# Design review: an antibody Fv against a Bacteroidota sorting domain protein

The target is a secretion system C-terminal sorting domain-containing protein from Bacteroidota.

Target sequence: MDCPPAPKPFTDKCIQMHIESLQPMLVEDSSHLTVLDCTTGRLVLKVLDIQGRVAKTVVTSMEEGNQRIALNMSDLRSGVYVLNAFFRDSFIKSFRFTKQ

Starting Fv, numbered sequentially along each chain: VH: EVKLEESGGGLVQPGGSMKLSCAASGFLFKFFPFDWVRQSPEKGLEWVAEIKPKLQNFATNYAESVKGRFTISRDDSRSVVYLQMNNLKPEDTGIYYCTGVFSMYWGQGTTLTVSS VL: DIVLTQSPASLAVSLGQRATISCRASESVIKGGLIFLNWFQQKAGQPPKFLIYAASILASGVPARFSGSGSGTDFSLIIHPVEEDDTAVYFCQQDKGVPHTFGGGTKLEIK

This is the structural model for those sequences.
């Protein structure tokens, strides 16, 4: 169900999803994002290198409920990365991971 | 070239206050957490505080020994991290390092001496 | 808090030989398959320098004579062959959780 713009002070109470984990955090080729209690909407994942440059962007449409999103990281060079997750254009969570 | 430069250290009496600054360049500052770490002969390297990027609402964490007395903050437009230190104690004496990007980058340190 | 215990406190190694520095954590530093155990080198009068992350991955520009190993709670930094430039104090650090904690350091001297 769409979450309308909340009146103040209810903005935080309208968030309709929770990102539980990114696993594994030591990544060879792929990892998975575990999402709980999601509504329908657009998920955008921006993967940044240690200079802050966008190395990869993943866009996917989320379904209701709990989901695991497979992430292909095989195109990344070895190093440390930050994944920033946005749902319906709102920031949800950041994850650090290491690509082998 | 990534660079972190601390400033603001010096001599202060117990109970006094001091504010440290850390100027950063060479990377996209606003996307990364930053920490203060101090070093003394008695305690070695001791993590003091962290501040998360804006996307994580500038959330902060503090070592128990400084909680309530120290405040970490950041100014993303100037690429500067601060550490406001109040009610200083002799055990706060040490070299204070600014660290960024998961401890990958360290400044040269600035020395705080808390002594009567 | 995760306590990191380094041994030995100091060690003297002949040029060209192997140095082994141990770090033991009071609890696991693994989360999501990633090992949150890092190594730093600190030369006299300088800040710590990032050396190894994820227990075994060399930071950019670190010579191949440095290596790290370990699992769960027991970790080692190995320098082979030891060179004069390696005179320093070496620290392990965990950043799995707050507070981030450091080992007490191991001073390496070249005979």
């Amino acid at each position: 169900m769409d979450c309308p713009p909340a009146p103040k002070p209810f903005t935080d109470k309208c968030i309709q999803m929770h990102i539980e984990s990114l696993q594994p955090m030591l990544v060879e080729d792929s990892s998975h994002l575990t999402v709980l209690d999601c509504t329908t909407g657009r998920l955008v994942l921006k993967v940044l290198d240690i200079q802050g440059r966008v190395a990869k962007t993943v866009v996917t449409s989320m379904e209701e409920g709990n989901q695991r999103i497979a992430l292909n990281m095989s195109d990344l060079r070895s190093g440390v990365y930050v994944l920033n997750a946005f749902f319906r254009d709102s920031f949800i969570k950041s994850f650090r991971f290491t690509k082998q | 070239e990534v660079k972190l430069e601390e400033s603001g250290g010096g001599l202060v009496q117990p109970g006094g206050s001091m504010k440290l600054s850390c100027a950063a360049s060479g990377f996209l500052f606003k996307f990364f957490p930053f920490d203060w770490v101090r070093q003394s002969p008695e305690k070695g390297l001791e993590w003091v505080a962290e501040i998360k990027p804006k996307l994580q609402n500038f959330a902060t964490n503090y070592a128990e020994s400084v909680k309530g007395r120290f405040t970490i903050s950041r100014d993303d437009s100037r690429s500067v991290v601060y550490l406001q230190m109040n009610n200083l104690k002799p055990e706060d004496t040490g070299i204070y390092y600014c660290t960024g990007v998961f401890s990958m980058y360290w400044g040269q340190g600035t020395t705080l001496t808390v002594s009567s | 808090d995760i306590v990191l215990t380094q041994s030995p406190a100091s060690l003297a190694v002949s040029l060209g030989q192997r140095a082994t520095i141990s770090c033991r954590a009071s609890e696991s530093v693994i989360k999501g398959g990633l090992i949150f155990l890092n190594w730093f080198q600190q030369k006299a009068g300088q800040p710590p320098k990032f050396l190894i992350y994820a227990a075994s991955i060399l930071a950019s520009g670190v010579p191949a004579r440095f290596s790290g190993s370990g699992s769960g709670t027991d970790f080692s930094l190995i320098i082979h062959p030891v060179e004069e430039d390696d005179t320093a104090v070496y620290f392990c650090q965990q950043d799995k959780g707050v507070p981030h904690t450091f080992g007490g350091g191991t001073k390496l001297e070249i005979k």

All structures and effects here are computed rather than measured, with each outcome reflecting how a model rates the predicted interface.

## Heavy-chain M104I

Predicted binding is improved by heavy-chain M104I, which becomes the reference. Like methionine, isoleucine at this CDR-H3 position packs against target Ile50 and Val80, and its stiffer, branched side chain may fit that aliphatic patch better. Heavy-chain Tyr105 gains packing and a backbone hydrogen bond with target Ile50, while light-chain Tyr53 gains a hydrogen bond to the backbone of target Gly79.

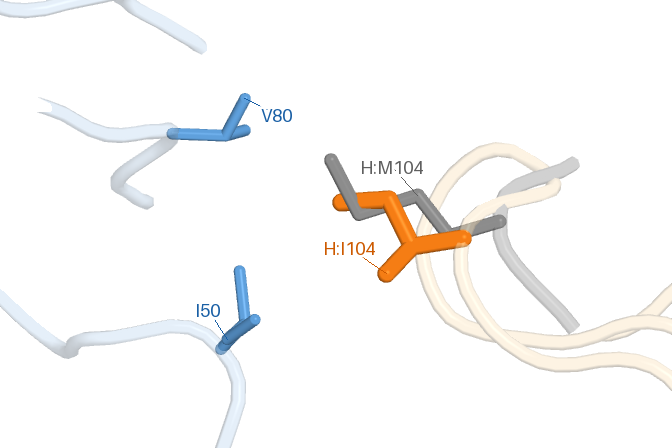
Heavy-chain M104I beside target Ile50 and Val80, with the old side chain gray, the new one orange and target residues blue. Throughout, dashed lines are the polar contacts of just the one model drawn; the text counts only contacts that most of the models share.

## Light-chain I57Y

Light-chain I57Y ranks far lower than the reference and is dropped. The CDR-L2 isoleucine only grazes target Leu26, Thr98 and Gln100, yet with tyrosine the model cannot place the antibody reliably. A large aromatic ring may be too much for this edge of the interface.

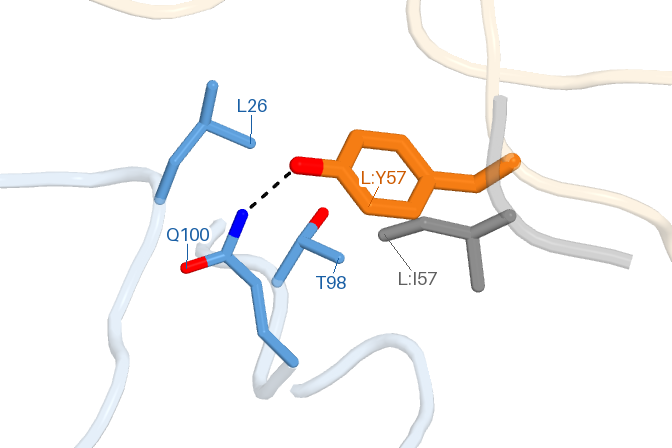
Light-chain I57Y with target Leu26, Thr98 and Gln100.

## Light-chain I57L

Light-chain I57L outperforms the reference in silico and replaces it. Leucine still makes only glancing contact with target Thr98 and Gln100, no longer reaching Leu26, but light-chain Leu34 now packs against target Thr98. Taken with the tyrosine result, this suggests that a modest aliphatic side chain suits the position, perhaps by letting nearby residues settle.

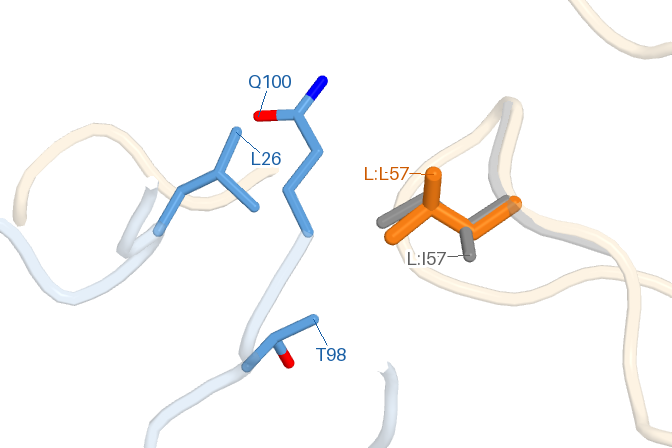
Light-chain I57L near target Leu26, Thr98 and Gln100.

## Light-chain G32L

With light-chain G32L, predicted binding is sharply reduced, and the reference stands. Gly32 in CDR-L1 forms a backbone-to-backbone hydrogen bond with target Met25, whereas the leucine candidate has no dependable docking geometry. A branched hydrophobic side chain may be incompatible with this close backbone approach.

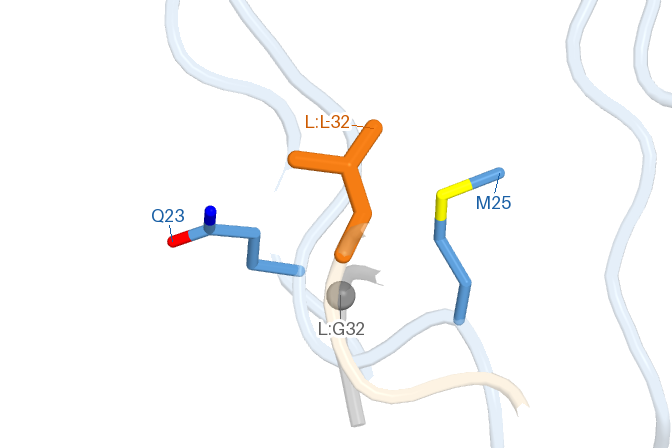
Light-chain G32L alongside target Gln23 and Met25.

## Heavy-chain F31M

Heavy-chain F31M underperforms badly in silico and is set aside. Both side chains at this CDR-H1 position pack against target Leu48, so the contacts do not explain the drop. A flat, rigid ring may cover that strand residue or support its own loop better than flexible methionine does.

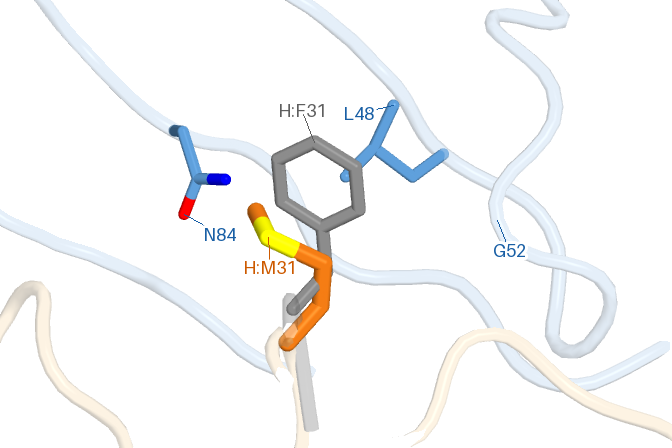
Heavy-chain F31M with target Leu48, Gly52 and Asn84.

## Heavy-chain F27L

The heavy-chain F27L candidate ranks much lower, leaving the reference in place. Phe27 in CDR-H1 rests against target Gln51, and with leucine the complex is no longer confidently predicted. Hydrophobicity alone seems insufficient here: the ring may offer a broad face for the glutamine or brace the antibody loop.

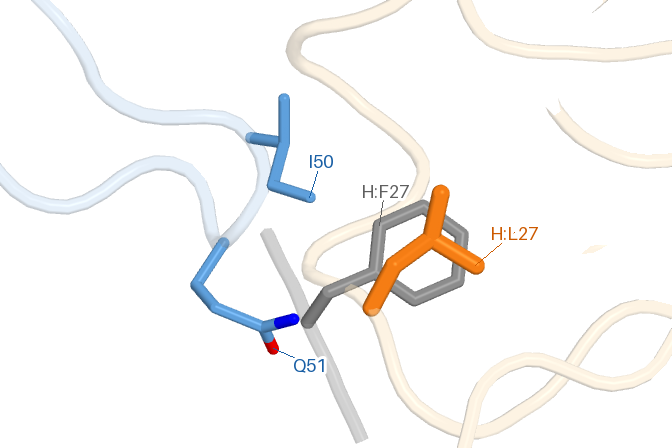
Heavy-chain F27L next to target Ile50 and Gln51.

## Light-chain G32N and K96Y

Together, light-chain G32N and K96Y improve predicted binding, and both enter the reference. Asn32 keeps the backbone pairing with target Met25, adds a hydrogen bond to the backbone of target Leu22, and packs against target Gln23 and Met25. Light-chain Lys31 also picks up contact with that methionine. In CDR-L3, neither Lys96 nor Tyr96 touches the target consistently.

Unlike leucine, asparagine can satisfy exposed backbone groups and readily adopts glycine-like turn conformations. That makes it a plausible contributor, but the two mutations are not tested separately.

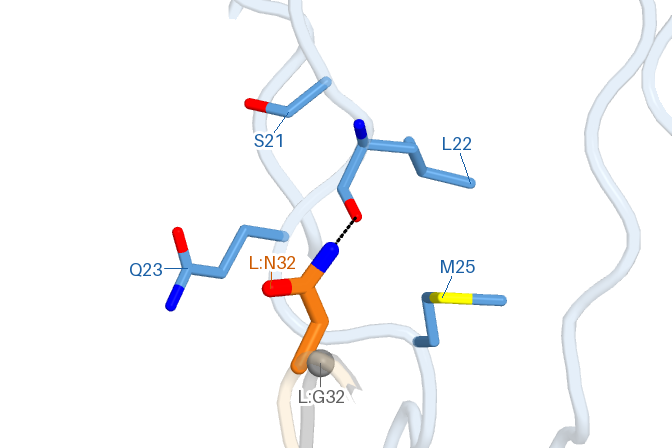
Light-chain G32N with target Ser21, Leu22, Gln23 and Met25.

## Heavy-chain Y105W and light-chain G33D

Pairing heavy-chain Y105W with light-chain G33D gives a candidate that ranks lower, so neither is kept. Trp105 packs against target Ile50 and Gln51 but lacks tyrosine's hydrogen bond to the Ile50 backbone. In CDR-L1, Asp33 trades glycine's marginal contact with target Leu26 for packing on Pro24, and heavy-chain Leu55 loses target Phe86. The missing hydrogen bond could matter, though either mutation may be responsible.

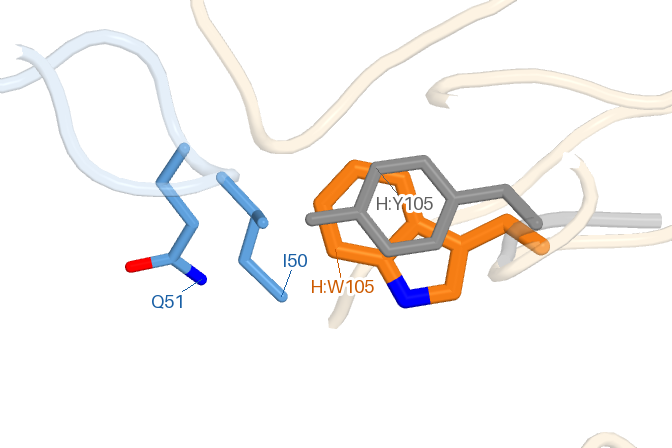
Heavy-chain Y105W beside target Ile50 and Gln51.

## Heavy-chain F102L

Predicted binding is greatly reduced by heavy-chain F102L, which is not retained. Phe102 in CDR-H3 lies across target Val80, Val82 and Arg96, all on strands, while leucine yields no trustworthy bound arrangement. The ring probably serves as an anchor, covering both valines and offering the arginine an aromatic face.

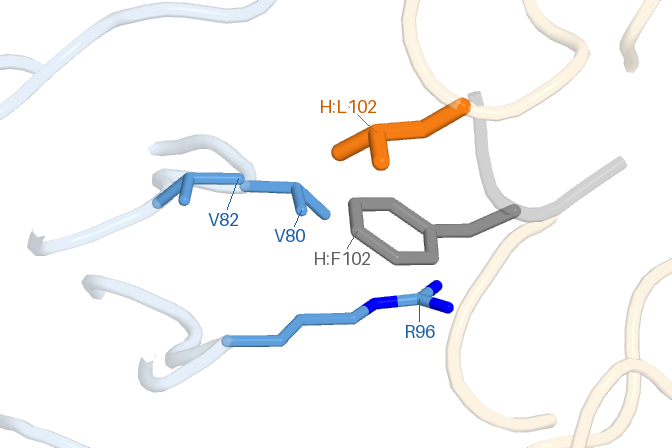
Heavy-chain F102L with target Val80, Val82 and Arg96.

## Light-chain L34Y

Light-chain L34Y falls far below the reference in silico and is discarded. Tyrosine preserves this CDR-L1 position's packing on target Met25, Leu26 and Thr98, and even adds a hydrogen bond to Thr98. However, heavy-chain Tyr105 loses its packing on target Ile50, light-chain Lys31 on target Met25, and light-chain Tyr53 on target Gly79. The larger ring may shift the whole Fv, costing more than the new bond returns.

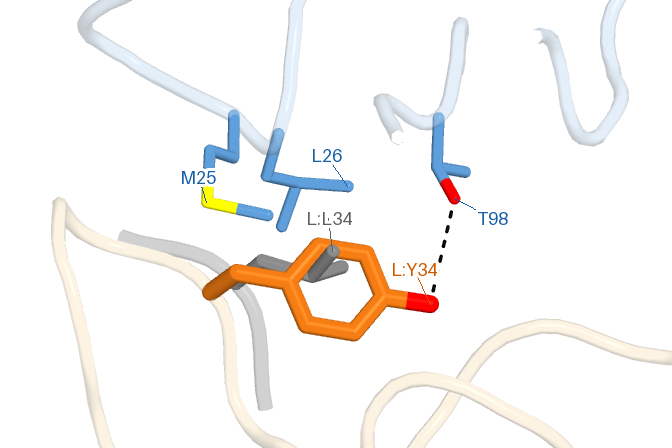
Light-chain L34Y among target Met25, Leu26 and Thr98.

## Heavy-chain F32A

Heavy-chain F32A ranks far lower, and the reference keeps its phenylalanine. This CDR-H1 ring contacts target Ile50, Gln51 and Gly52 in a loop and Val82 on a strand. With alanine the model finds no convincing way to dock, presumably because a methyl group cannot fill the space between them.

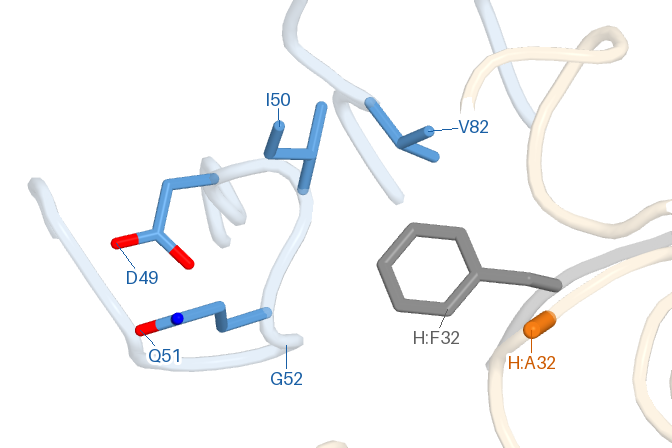
Heavy-chain F32A, laid onto the earlier design's pose, with target Asp49, Ile50, Gln51, Gly52 and Val82.

## Heavy-chain Y105S

Heavy-chain Y105S reduces predicted binding and is left out. Tyrosine's packing and backbone hydrogen bond with target Ile50 both disappear, serine makes no stable contact, and heavy-chain Phe32 loses target Val82. Serine has a hydroxyl but apparently lacks the reach. Both candidates that replace Tyr105 lose this bond and rank lower, suggesting that ring and hydroxyl work together.

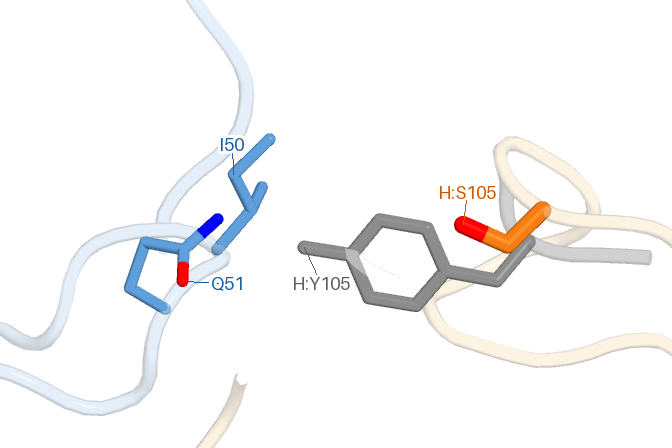
Heavy-chain Y105S near target Ile50 and Gln51.

## Heavy-chain L55Q

The heavy-chain L55Q candidate underperforms in silico, so leucine stays. Leu55 in CDR-H2 packs against target Phe86 and Phe91, whereas glutamine holds only Phe91. Light-chain Tyr53 regains its intermittent hydrogen bond to the backbone of target Gly79, evidently without compensating. A polar amide is probably a poor partner for this aromatic patch.

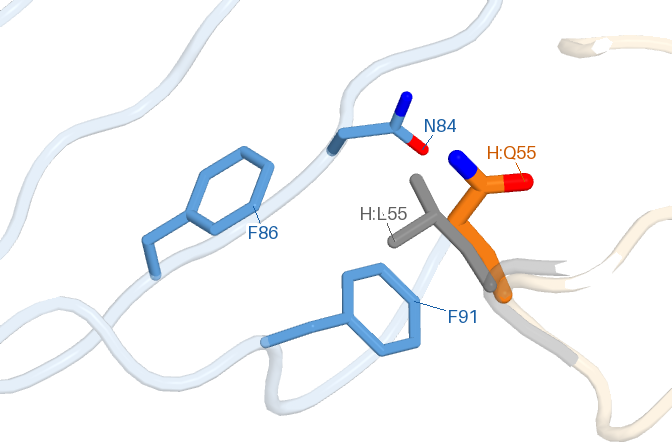
Heavy-chain L55Q with target Asn84, Phe86 and Phe91.

## Light-chain K31E

Light-chain K31E ranks higher and becomes the reference. Lysine and glutamate both pack against target Met25 from CDR-L1, and the hydrogen bond from light-chain Tyr53 to the backbone of target Gly79 returns. No new salt bridge appears, so the contacts leave any benefit of the charge reversal unexplained.

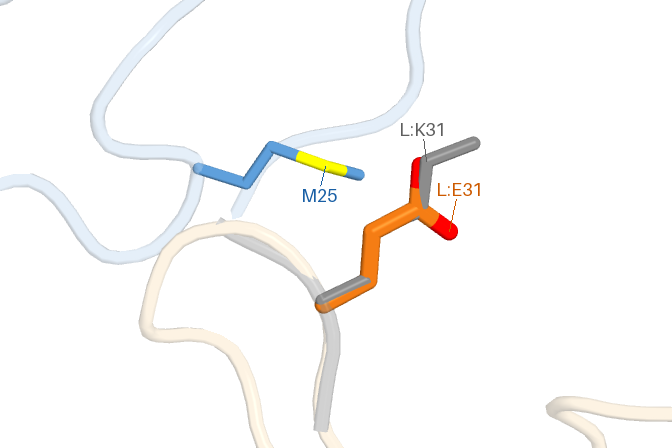
Light-chain K31E beside target Met25.

## Light-chain G97S

Predicted binding is essentially unchanged by light-chain G97S, and the mutation is not adopted. Neither residue at this CDR-L3 position engages the target steadily. Heavy-chain Tyr105 loses its packing on target Ile50 and light-chain Tyr53 its bond to target Gly79, a caution against reading too much into either contact alone.

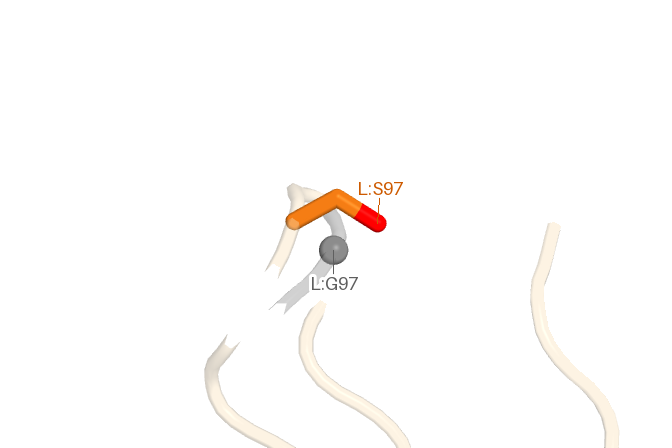
Light-chain G97S, with no target residue close enough to be drawn.

## Light-chain I35S

Light-chain I35S improves predicted binding and is carried into the reference. Neither isoleucine nor serine makes lasting target contact from this CDR-L1 position. Heavy-chain Leu55 regains packing on target Asn84, while light-chain Leu34 loses target Thr98. The effect is presumably indirect, perhaps through loop shape, and these contacts do not settle it.

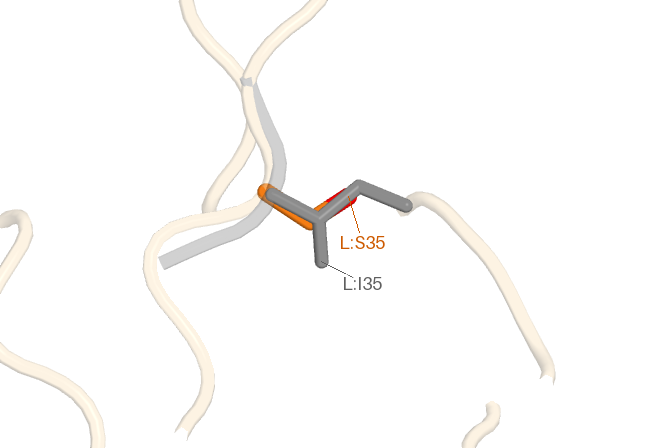
Light-chain I35S, which has no target residue near enough to show.

## Heavy-chain G26S and light-chain E31P

Combining heavy-chain G26S with light-chain E31P ranks much lower, and both are rejected. Ser26 in CDR-H1 gives up glycine's faint contact with target Gln51, and Pro31 loses glutamate's packing on target Met25. Target Gln51 also loses its backbone bond with heavy-chain Leu28 and its packing with heavy-chain Phe32, while light-chain Asn32 no longer bonds to target Leu22. Each mutation restricts backbone freedom and could distort its own loop, so the loss cannot be assigned to one.

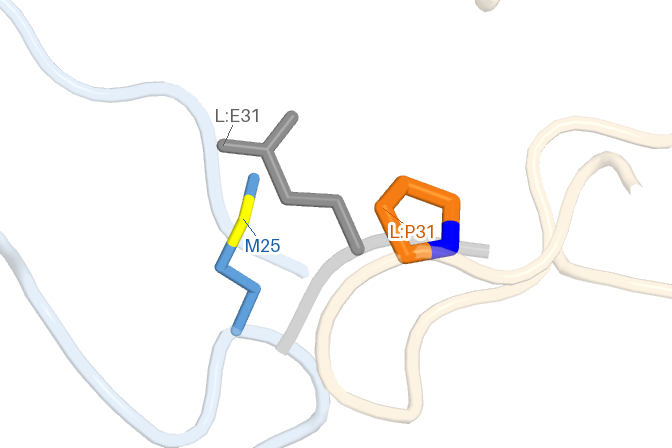
Light-chain E31P near target Met25.

## The resulting design

The best design is the reference reached with light-chain I35S, which also carries heavy-chain M104I and light-chain K31E, G32N, I57L and K96Y. It ranks far higher than the starting Fv, and its interface is confidently predicted.

Final sequence: VH: EVKLEESGGGLVQPGGSMKLSCAASGFLFKFFPFDWVRQSPEKGLEWVAEIKPKLQNFATNYAESVKGRFTISRDDSRSVVYLQMNNLKPEDTGIYYCTGVFSIYWGQGTTLTVSS VL: DIVLTQSPASLAVSLGQRATISCRASESVIENGLSFLNWFQQKAGQPPKFLIYAASLLASGVPARFSGSGSGTDFSLIIHPVEEDDTAVYFCQQDYGVPHTFGGGTKLEIK

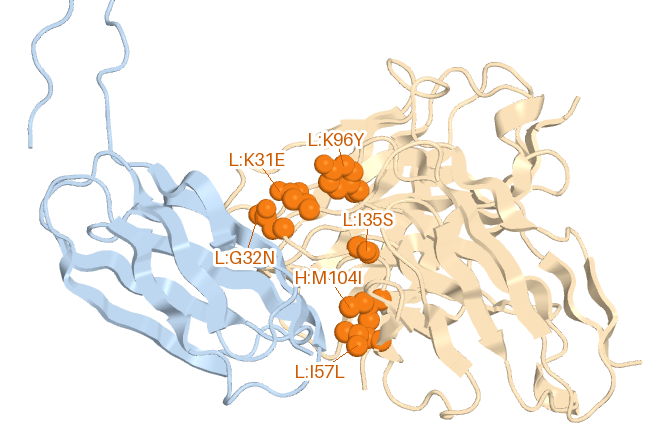
The whole final complex, with the target pale blue, the binder pale orange and side chains that differ from the start as orange spheres.

## What this target wants

The predictions favor a hydrophobic, largely aromatic heavy-chain surface. Phenylalanine is preferred at heavy-chain positions 27, 31, 32 and 102, covering the target's Ile50–Gly52 loop and the strand residues Leu48, Val80, Val82 and Arg96. Heavy-chain Ile104 suits target Ile50 and Val80, Tyr105 supplies a ring and a hydrogen bond at target Ile50, and Leu55 provides a nonpolar partner for target Phe86 and Phe91.

On the light chain, the favored design has a small polar asparagine at position 32, reaching the backbone of target Leu22 and Met25, although it arrives together with Tyr96. Leucine is preferred at light-chain positions 34 and 57, glutamate at 31 and serine at 35. Several contacts persist without being tested directly: heavy-chain Leu28 pairs with the backbone of target Gln51, light-chain Phe36 packs on target Met25 and Arg96, light-chain Tyr53 packs on target Val80 and Thr98, and light-chain Asp95 forms a salt bridge with target Arg96.

The predictions disfavor trading the heavy-chain rings for smaller side chains, glutamine at heavy-chain 55, tyrosine at light-chain 34 or 57, leucine at light-chain 32, and the pairs G26S with E31P and Y105W with G33D. In these models, an added contact is no assurance of a better design when others are lost around it.